# Minibinder variants against LktC

The target is leukotoxin-activating lysine-acyltransferase LktC, serotype A1, from *Mannheimia haemolytica*.

Target sequence: MNQSYFNLLGNITWLWMNSSLHKEWSCELLARNVIPAIENEQYMLLIDNGIPIAYCSWADLNLETEVKYIKDINSLTPEEWQSGDRRWIIDWVAPFGHSQLLYKKMCQKYPDMIVRSIRFYPKQKELGKIAYFKGGKLDKKTAKKRFDTYQEELATALKNEFNFIKK

Starting binder sequence: NDTYNPQDPESRRRMNLLRRIQYLIELLELDAPDSPDAREAVRRLREARRELAAGGSIDAAEEVALAAYRVLQAVVDAR

Co-folded model of the target and the binder:
Amino acid sequence: MNQSYFNLLGNITWLWMNSSLHKEWSCELLARNVIPAIENEQYMLLIDNGIPIAYCSWADLNLETEVKYIKDINSLTPEEWQSGDRRWIIDWVAPFGHSQLLYKKMCQKYPDMIVRSIRFYPKQKELGKIAYFKGGKLDKKTAKKRFDTYQEELATALKNEFNFIKK
Amino acid sequence: NDTYNPQDPESRRRMNLLRRIQYLIELLELDAPDSPDAREAVRRLREARRELAAGGSIDAAEEVALAAYRVLQAVVDAR
């Protein structure tokens, strides 16, 4: 690892320290959630005037790994972040009000993406709900068809999952 | 306890169950939107999800989720 890597980790750690969700999470959780993103280059970091303002990371899963992730949010290995094309936001940290800017930048960088994320902060009982996003150039009908295909494949895979509810 | 804390085993168990419940709802609505059994399962899942997110019993929500999972299995078998 070089100094640029540690500067990047420092920037992301600064954002975590200022996040009401992340600030009490352990160093082990920081490493588990951030190191794969940096090493796989599966992150976006926004810096304004030398100061980090927003960060997100994502994993691209195959169906088998998505089943595993649905069963246990903490189950992914670093290699599994690059197992397929079913994209999930792993982390979203915008403690100073730049969440909309981060969203806009992601949609611009990946104009044809579809992506899901989990709500960790329970505003108005939204805890655990799935948010669905698409890139800026992808039309709504195409996006819906792709999400529906993912969900149909998931239903078939889950049919025989003996420990899906109780692990 | 309103906020996900992955260092707390109960919080992890709660979050993982909330996600499974959310997926059961979405899959039932996609695969069997006109099934009376699926609609009833979805109604019970939504109630359980609300109570679970508000700090309610994980065990009680698991029972509702298990029943709904059996409905999903039947729907997929019938395709």

All structures and binding outcomes here come from prediction, and none has been measured.

## Round 1: R49W

With R49W, the complex is predicted to be far less stable. In binder helix 2, Arg49 hydrogen-bonds to the backbone of target Lys125 and Leu127. Tryptophan lies against both residues but makes neither bond, which probably contributes to the drop. The starting design remains the baseline, the design to which the next swap is applied.

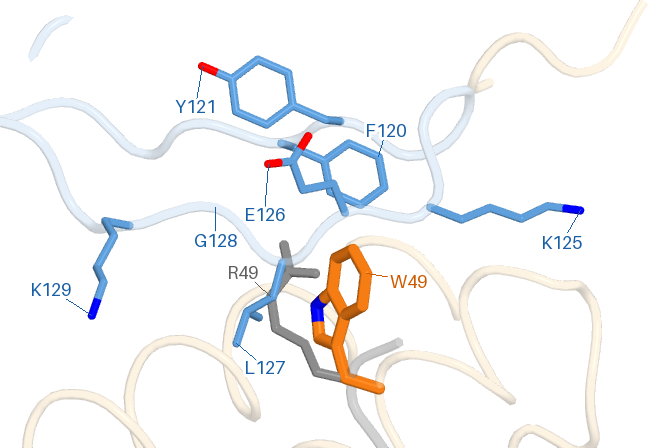
R49W near target Phe120 and Lys125 to Lys129, with the old side chain gray, the new one orange and target residues blue. In every panel, a dashed line is a polar contact in that particular model; some don't hold up in repeat predictions, and the text doesn't count them.

## Round 2: A67E

A67E yields a binder predicted to match the baseline, and is not kept. Neither alanine nor glutamate at this helix 3 position makes lasting contact with the target, so the added charge presumably has little to act on.

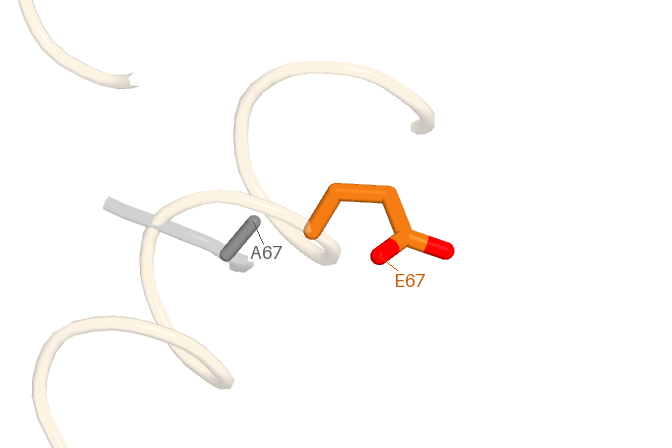
A67E, with no target residue close enough to draw.

## Round 3: D31L

D31L makes the binder stickier toward the target in the prediction. In binder helix 1, Asp31 sits near another negative charge, target Glu152. Leucine only grazes target Glu152 and Ala155, so relief of repulsion is a likelier explanation than new packing. D31L joins the baseline.

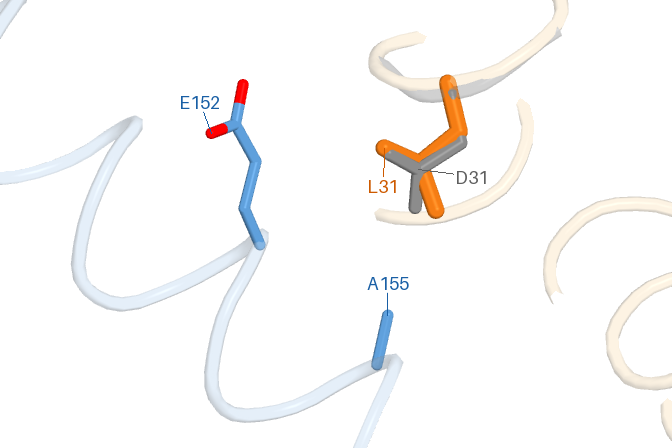
D31L beside target Glu152 and Ala155.

## Round 4: Q7N

Between the baseline and the Q7N variant, neither is predicted to bind better. Gln7, in the binder's N-terminal loop, rests against target Trp25, Ser26 and Leu29. The shorter asparagine holds only Ser26 but adds a hydrogen bond to it, perhaps an even trade. Gln7 stays.

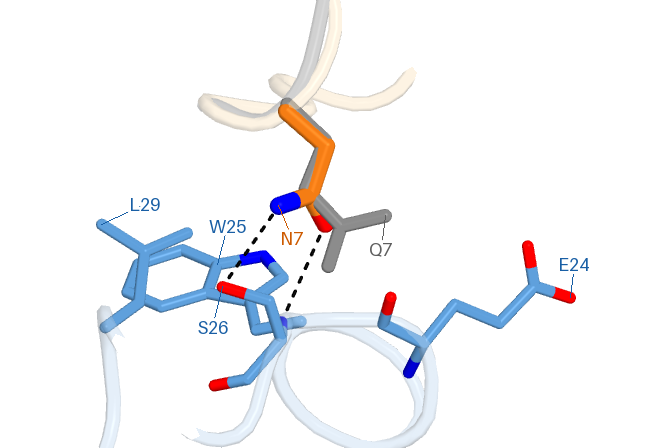
Q7N with target Glu24, Trp25, Ser26 and Leu29.

## Round 5: A65L

The A65L variant performs worse than the baseline in predicted binding. Ala65, in binder helix 3, fits against target Ile165, whereas leucine finds no steady partner. Binder Arg20 also loses its hydrogen bonds to the backbone of target Lys71 and Phe164, suggesting that the extra bulk disturbs the local fit. The swap is dropped.

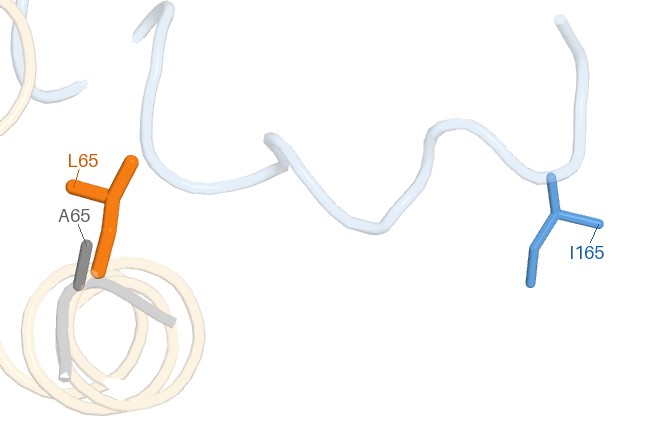
A65L next to target Ile165.

## Round 6: A54L

If the binder acquires A54L, the complex is expected to be about as stable as before. Leucine turns a glancing contact between binder helix 2 and target Gln124 into packing, but binder Ala53 loses its own contact there. The interaction may simply move over by a residue. The baseline is unchanged.

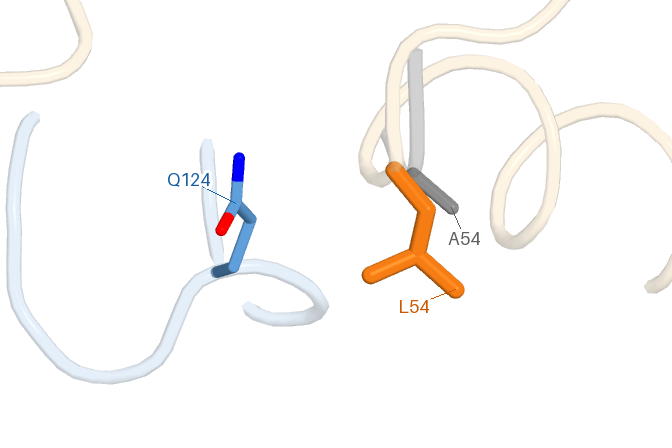
A54L next to target Gln124.

## Round 7: Y23I and D77A

Y23I and D77A, applied together, yield a binder predicted to be tighter. In helix 1, Ile23 keeps tyrosine's contacts with target Ile70, Ile130 and Leu154, an aliphatic patch, and gives up Trp88 and Gln151. In helix 3, Ala77 forfeits a salt bridge to target Lys159. This round alone cannot divide the credit, and both swaps enter the baseline.

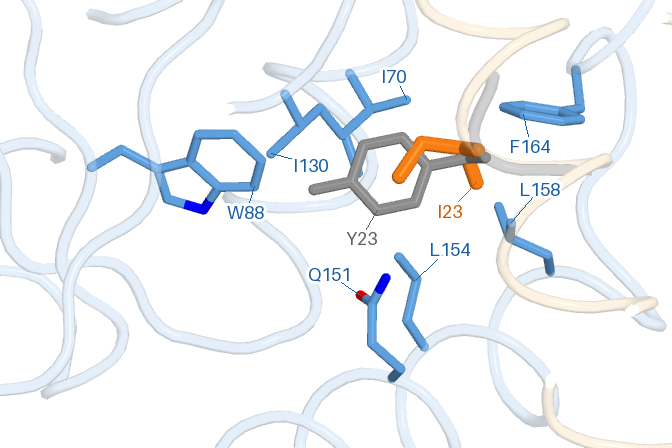
Y23I among target Ile70, Trp88, Ile130, Gln151 and Leu154.

## Round 8: A77D

As modelled, A77D leaves the binder about as sticky as before. Aspartate restores the salt bridge to target Lys159 without evident benefit. That points to Y23I as the source of the previous gain, possibly because a compact aliphatic side chain fits its patch better than a phenol ring. The baseline keeps Ala77.

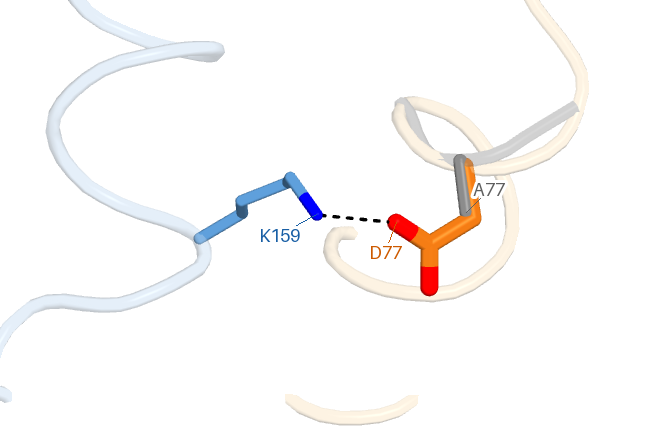
A77D beside target Lys159.

## Round 9: L30H

Of the baseline and the L30H variant, neither emerges as the better predicted binder. In binder helix 1, Leu30 lies against target Asp148 and Gln151. Histidine keeps the Asp148 contact and hydrogen-bonds to target Glu152, so this polar patch seems to accept either chemistry. Leu30 is retained.

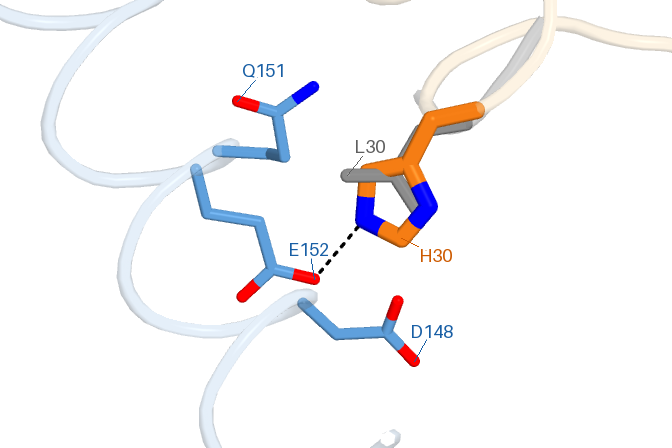
L30H with target Asp148, Gln151 and Glu152.

## Round 10: T3S

The T3S variant is on par with the baseline in computed binding. Threonine and serine both just brush target Pro122 from the binder's N-terminal loop, so the missing methyl group probably contributes little. The swap is not carried forward.

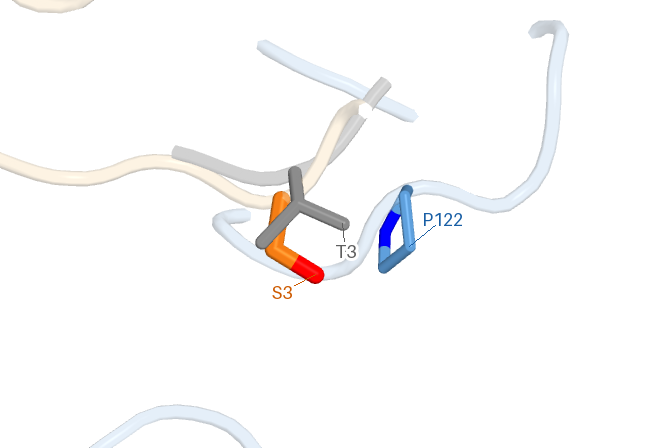
T3S near target Pro122.

## Round 11: V76W

Once the binder carries V76W, the modelled complex is less stable. Val76, in binder helix 3, sits against target Ala155 and Lys159. Tryptophan also reaches target Leu158 and hydrogen-bonds to the Ala155 backbone. However, binder Tyr69 loses its contact with Leu158, and both it and binder Gln73 lose hydrogen bonds to the Lys159 backbone. The large ring appears to crowd its neighbors out. Val76 stays.

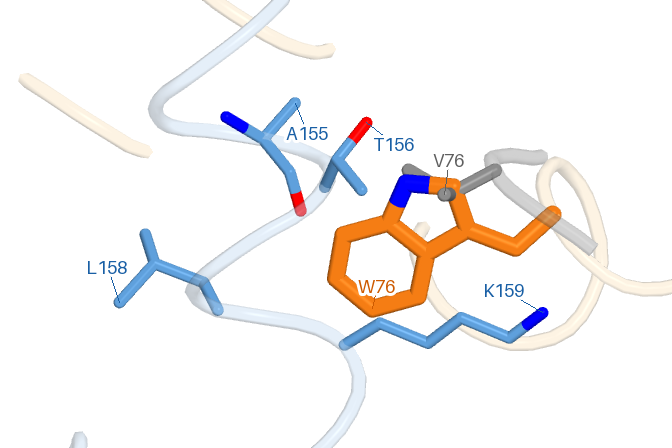
V76W with target Ala155, Thr156, Leu158 and Lys159.

## Round 12: L66E

L66E gives a binder with about the same predicted affinity as the baseline. This helix 3 position exchanges a hydrophobic contact with target Ile165 for packing against target Lys166, which may compensate, although no salt bridge appears. The baseline keeps leucine.

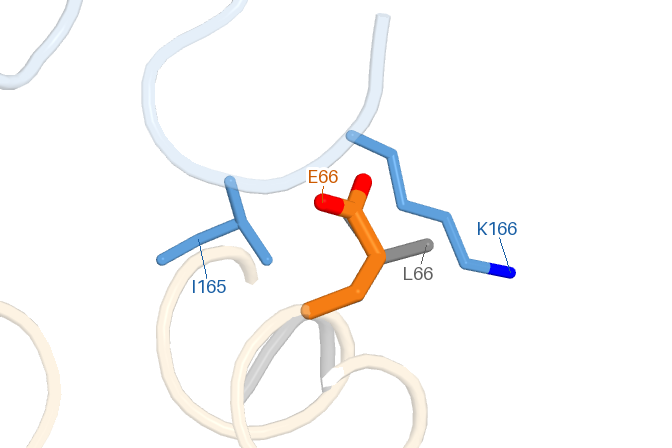
L66E beside target Ile165 and Lys166.

## Round 13: R19I

R19I is predicted to render the binder slightly stickier. In binder helix 1, Arg19 touches target Ile70, Ile73 and Ile118 and hydrogen-bonds to the Ile70 backbone. Isoleucine keeps only the Ile73 and Ile118 contacts. The small gain may come from no longer placing a charge among hydrophobic side chains. R19I joins the baseline.

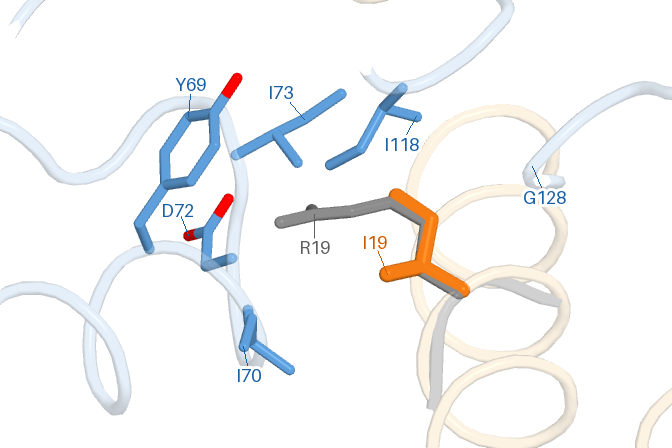
R19I among target Ile70, Ile73 and Ile118.

## Round 14: P6S and R12I

Between the baseline and the variant with P6S and R12I, the prediction favors neither. In the binder's loop, Ser6 only skims target Trp25 and Leu29, where proline packs. In helix 1, Ile12 gives up arginine's salt bridge to target Asp72 but also escapes the like charge of target Arg32. Those effects may cancel, though the contacts do not explain why the lost packing is tolerated. Neither swap is kept.

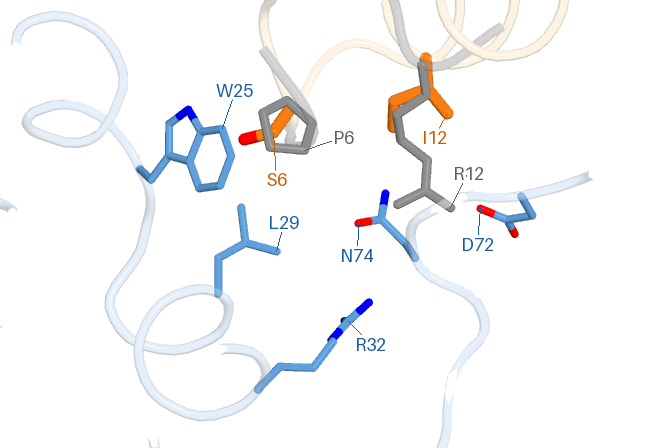
P6S and R12I with target Trp25, Leu29, Arg32, Asp72 and Asn74.

## Round 15: R12Q

The R12Q variant performs about as well as the baseline in predicted binding. Glutamine only lightly touches target Asn74, and again both the attraction to target Asp72 and the repulsion from target Arg32 disappear. The charge at binder position 12 seems to bring little net benefit. The baseline stands.

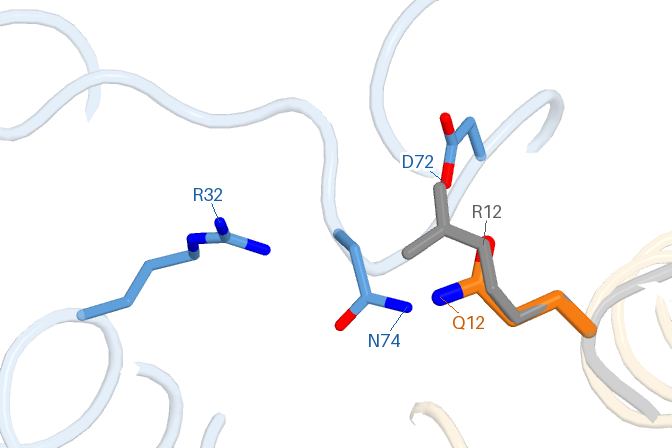
R12Q near target Arg32, Asp72 and Asn74.

## Round 16: R20V

With R20V, the complex is expected to remain about as stable. In binder helix 1, Arg20 hydrogen-bonds to the backbone of target Lys71 and Phe164, while valine only rests against Phe164. Binder Asn16 gains contacts with target Lys71 and Asp72, which may cover the loss. Arg20 stays.

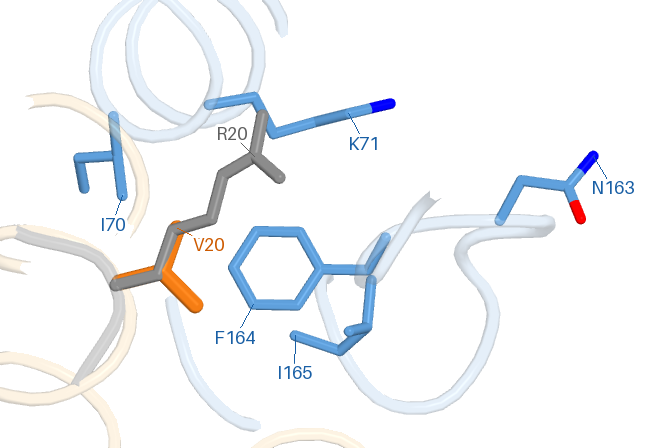
R20V with target Lys71, Phe164 and Ile165.

## Round 17: R12Q and M15I

R12Q and M15I together yield a binder computed to be equivalent to the baseline. In helix 1, Gln12 trades the salt bridge to target Asp72 for a hydrogen bond to target Asn74. Binder Ile15 preserves methionine's contacts with target Phe120 and Leu127 and picks up target Ile73 as binder Ile19 loses it, so hydrophobic coverage looks similar. Neither swap is adopted.

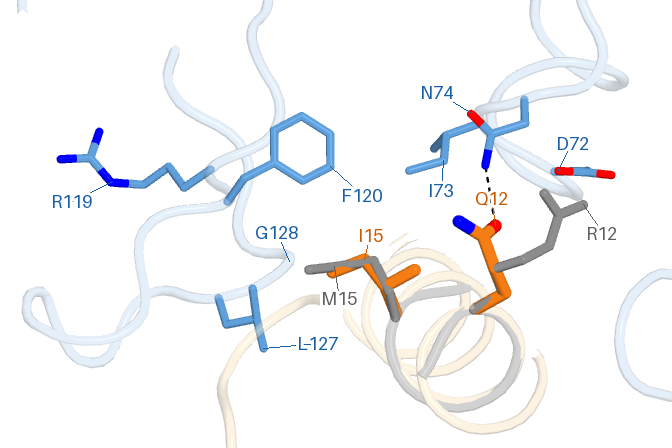
R12Q and M15I with target Asp72, Ile73, Asn74, Phe120 and Leu127.

## Round 18: V76L

V76L makes the binder no more or less sticky in the prediction. Like valine, leucine sits against target Ala155 and Lys159. Given the tryptophan result, this helix 3 site seems to have room for a modest increase in size but not a large ring. Val76 is retained.

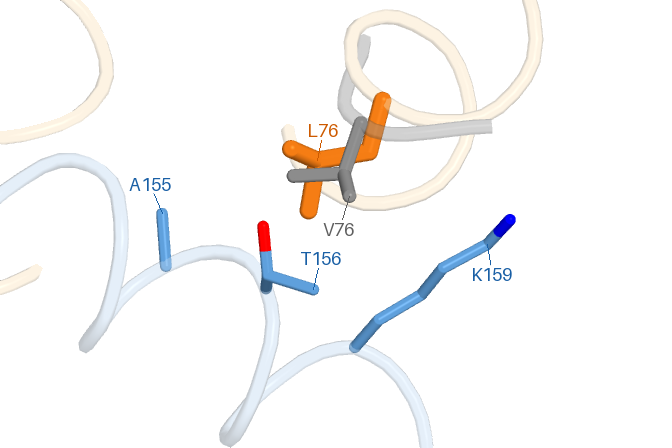
V76L beside target Ala155, Thr156 and Lys159.

## Round 19: Q7R

Neither the Q7R variant nor the baseline comes out ahead in predicted binding. Arginine abandons glutamine's contacts with target Trp25, Ser26 and Leu29 and hydrogen-bonds to the backbone of target Glu24. As with Q7N, this loop position appears permissive. The swap is set aside.

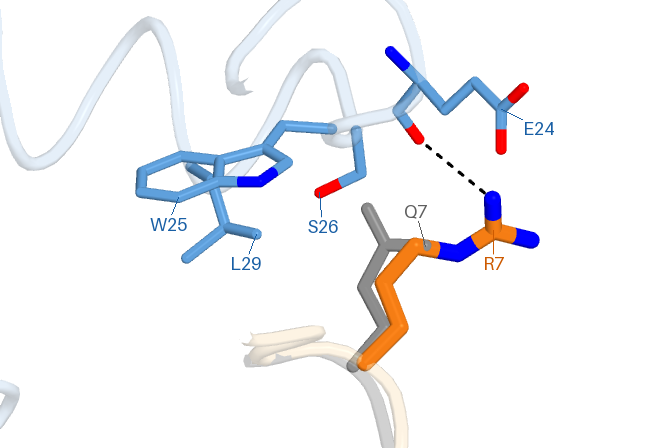
Q7R with target Glu24, Trp25, Ser26 and Leu29.

## The best design

The best design carries R19I, Y23I, D31L and D77A. It is predicted to bind far better than the start, and its interface is modelled with confidence.

Final binder sequence: NDTYNPQDPESRRRMNLLIRIQILIELLELLAPDSPDAREAVRRLREARRELAAGGSIDAAEEVALAAYRVLQAVVAAR

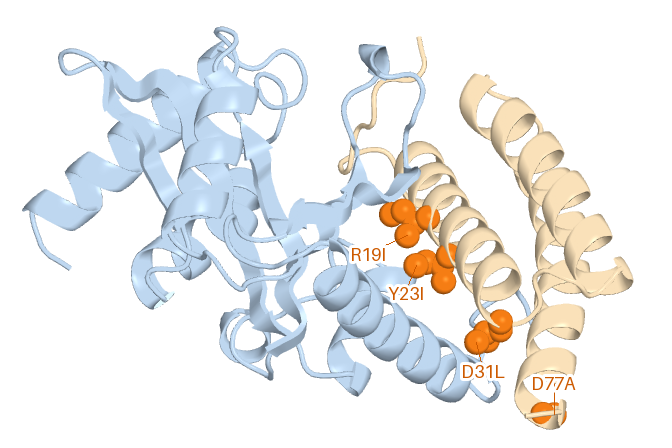
The whole final complex, with the target pale blue, the binder pale orange and the side chains that differ from the start as orange spheres.

## What this target wants from a binder

The predictions favor aliphatic side chains on binder helix 1: isoleucine at 23 against target Ile70, Ile130 and Leu154 and, by a slight margin, at 19 against target Ile73 and Ile118. At binder position 31, near target Glu152, they favor neutral leucine over a negative charge.

On helix 2, they strongly prefer Arg49, which bonds to the target backbone, over tryptophan. On helix 3, they favor alanine at 65 against target Ile165 and valine or leucine at 76. Bulkier residues at either site are best avoided, probably because they disrupt neighboring contacts, such as the bonds from binder Tyr69 and Gln73 to the target backbone.

Binder Tyr4, Glu26, Tyr69 and Gln73 supply both packing and hydrogen bonds, but no swap tests them. Positions 3, 6, 7, 12, 15, 20, 30, 54, 66, 67 and 77 tolerate the swaps tried, and an extra salt bridge or hydrogen bond does not by itself ensure tighter predicted binding.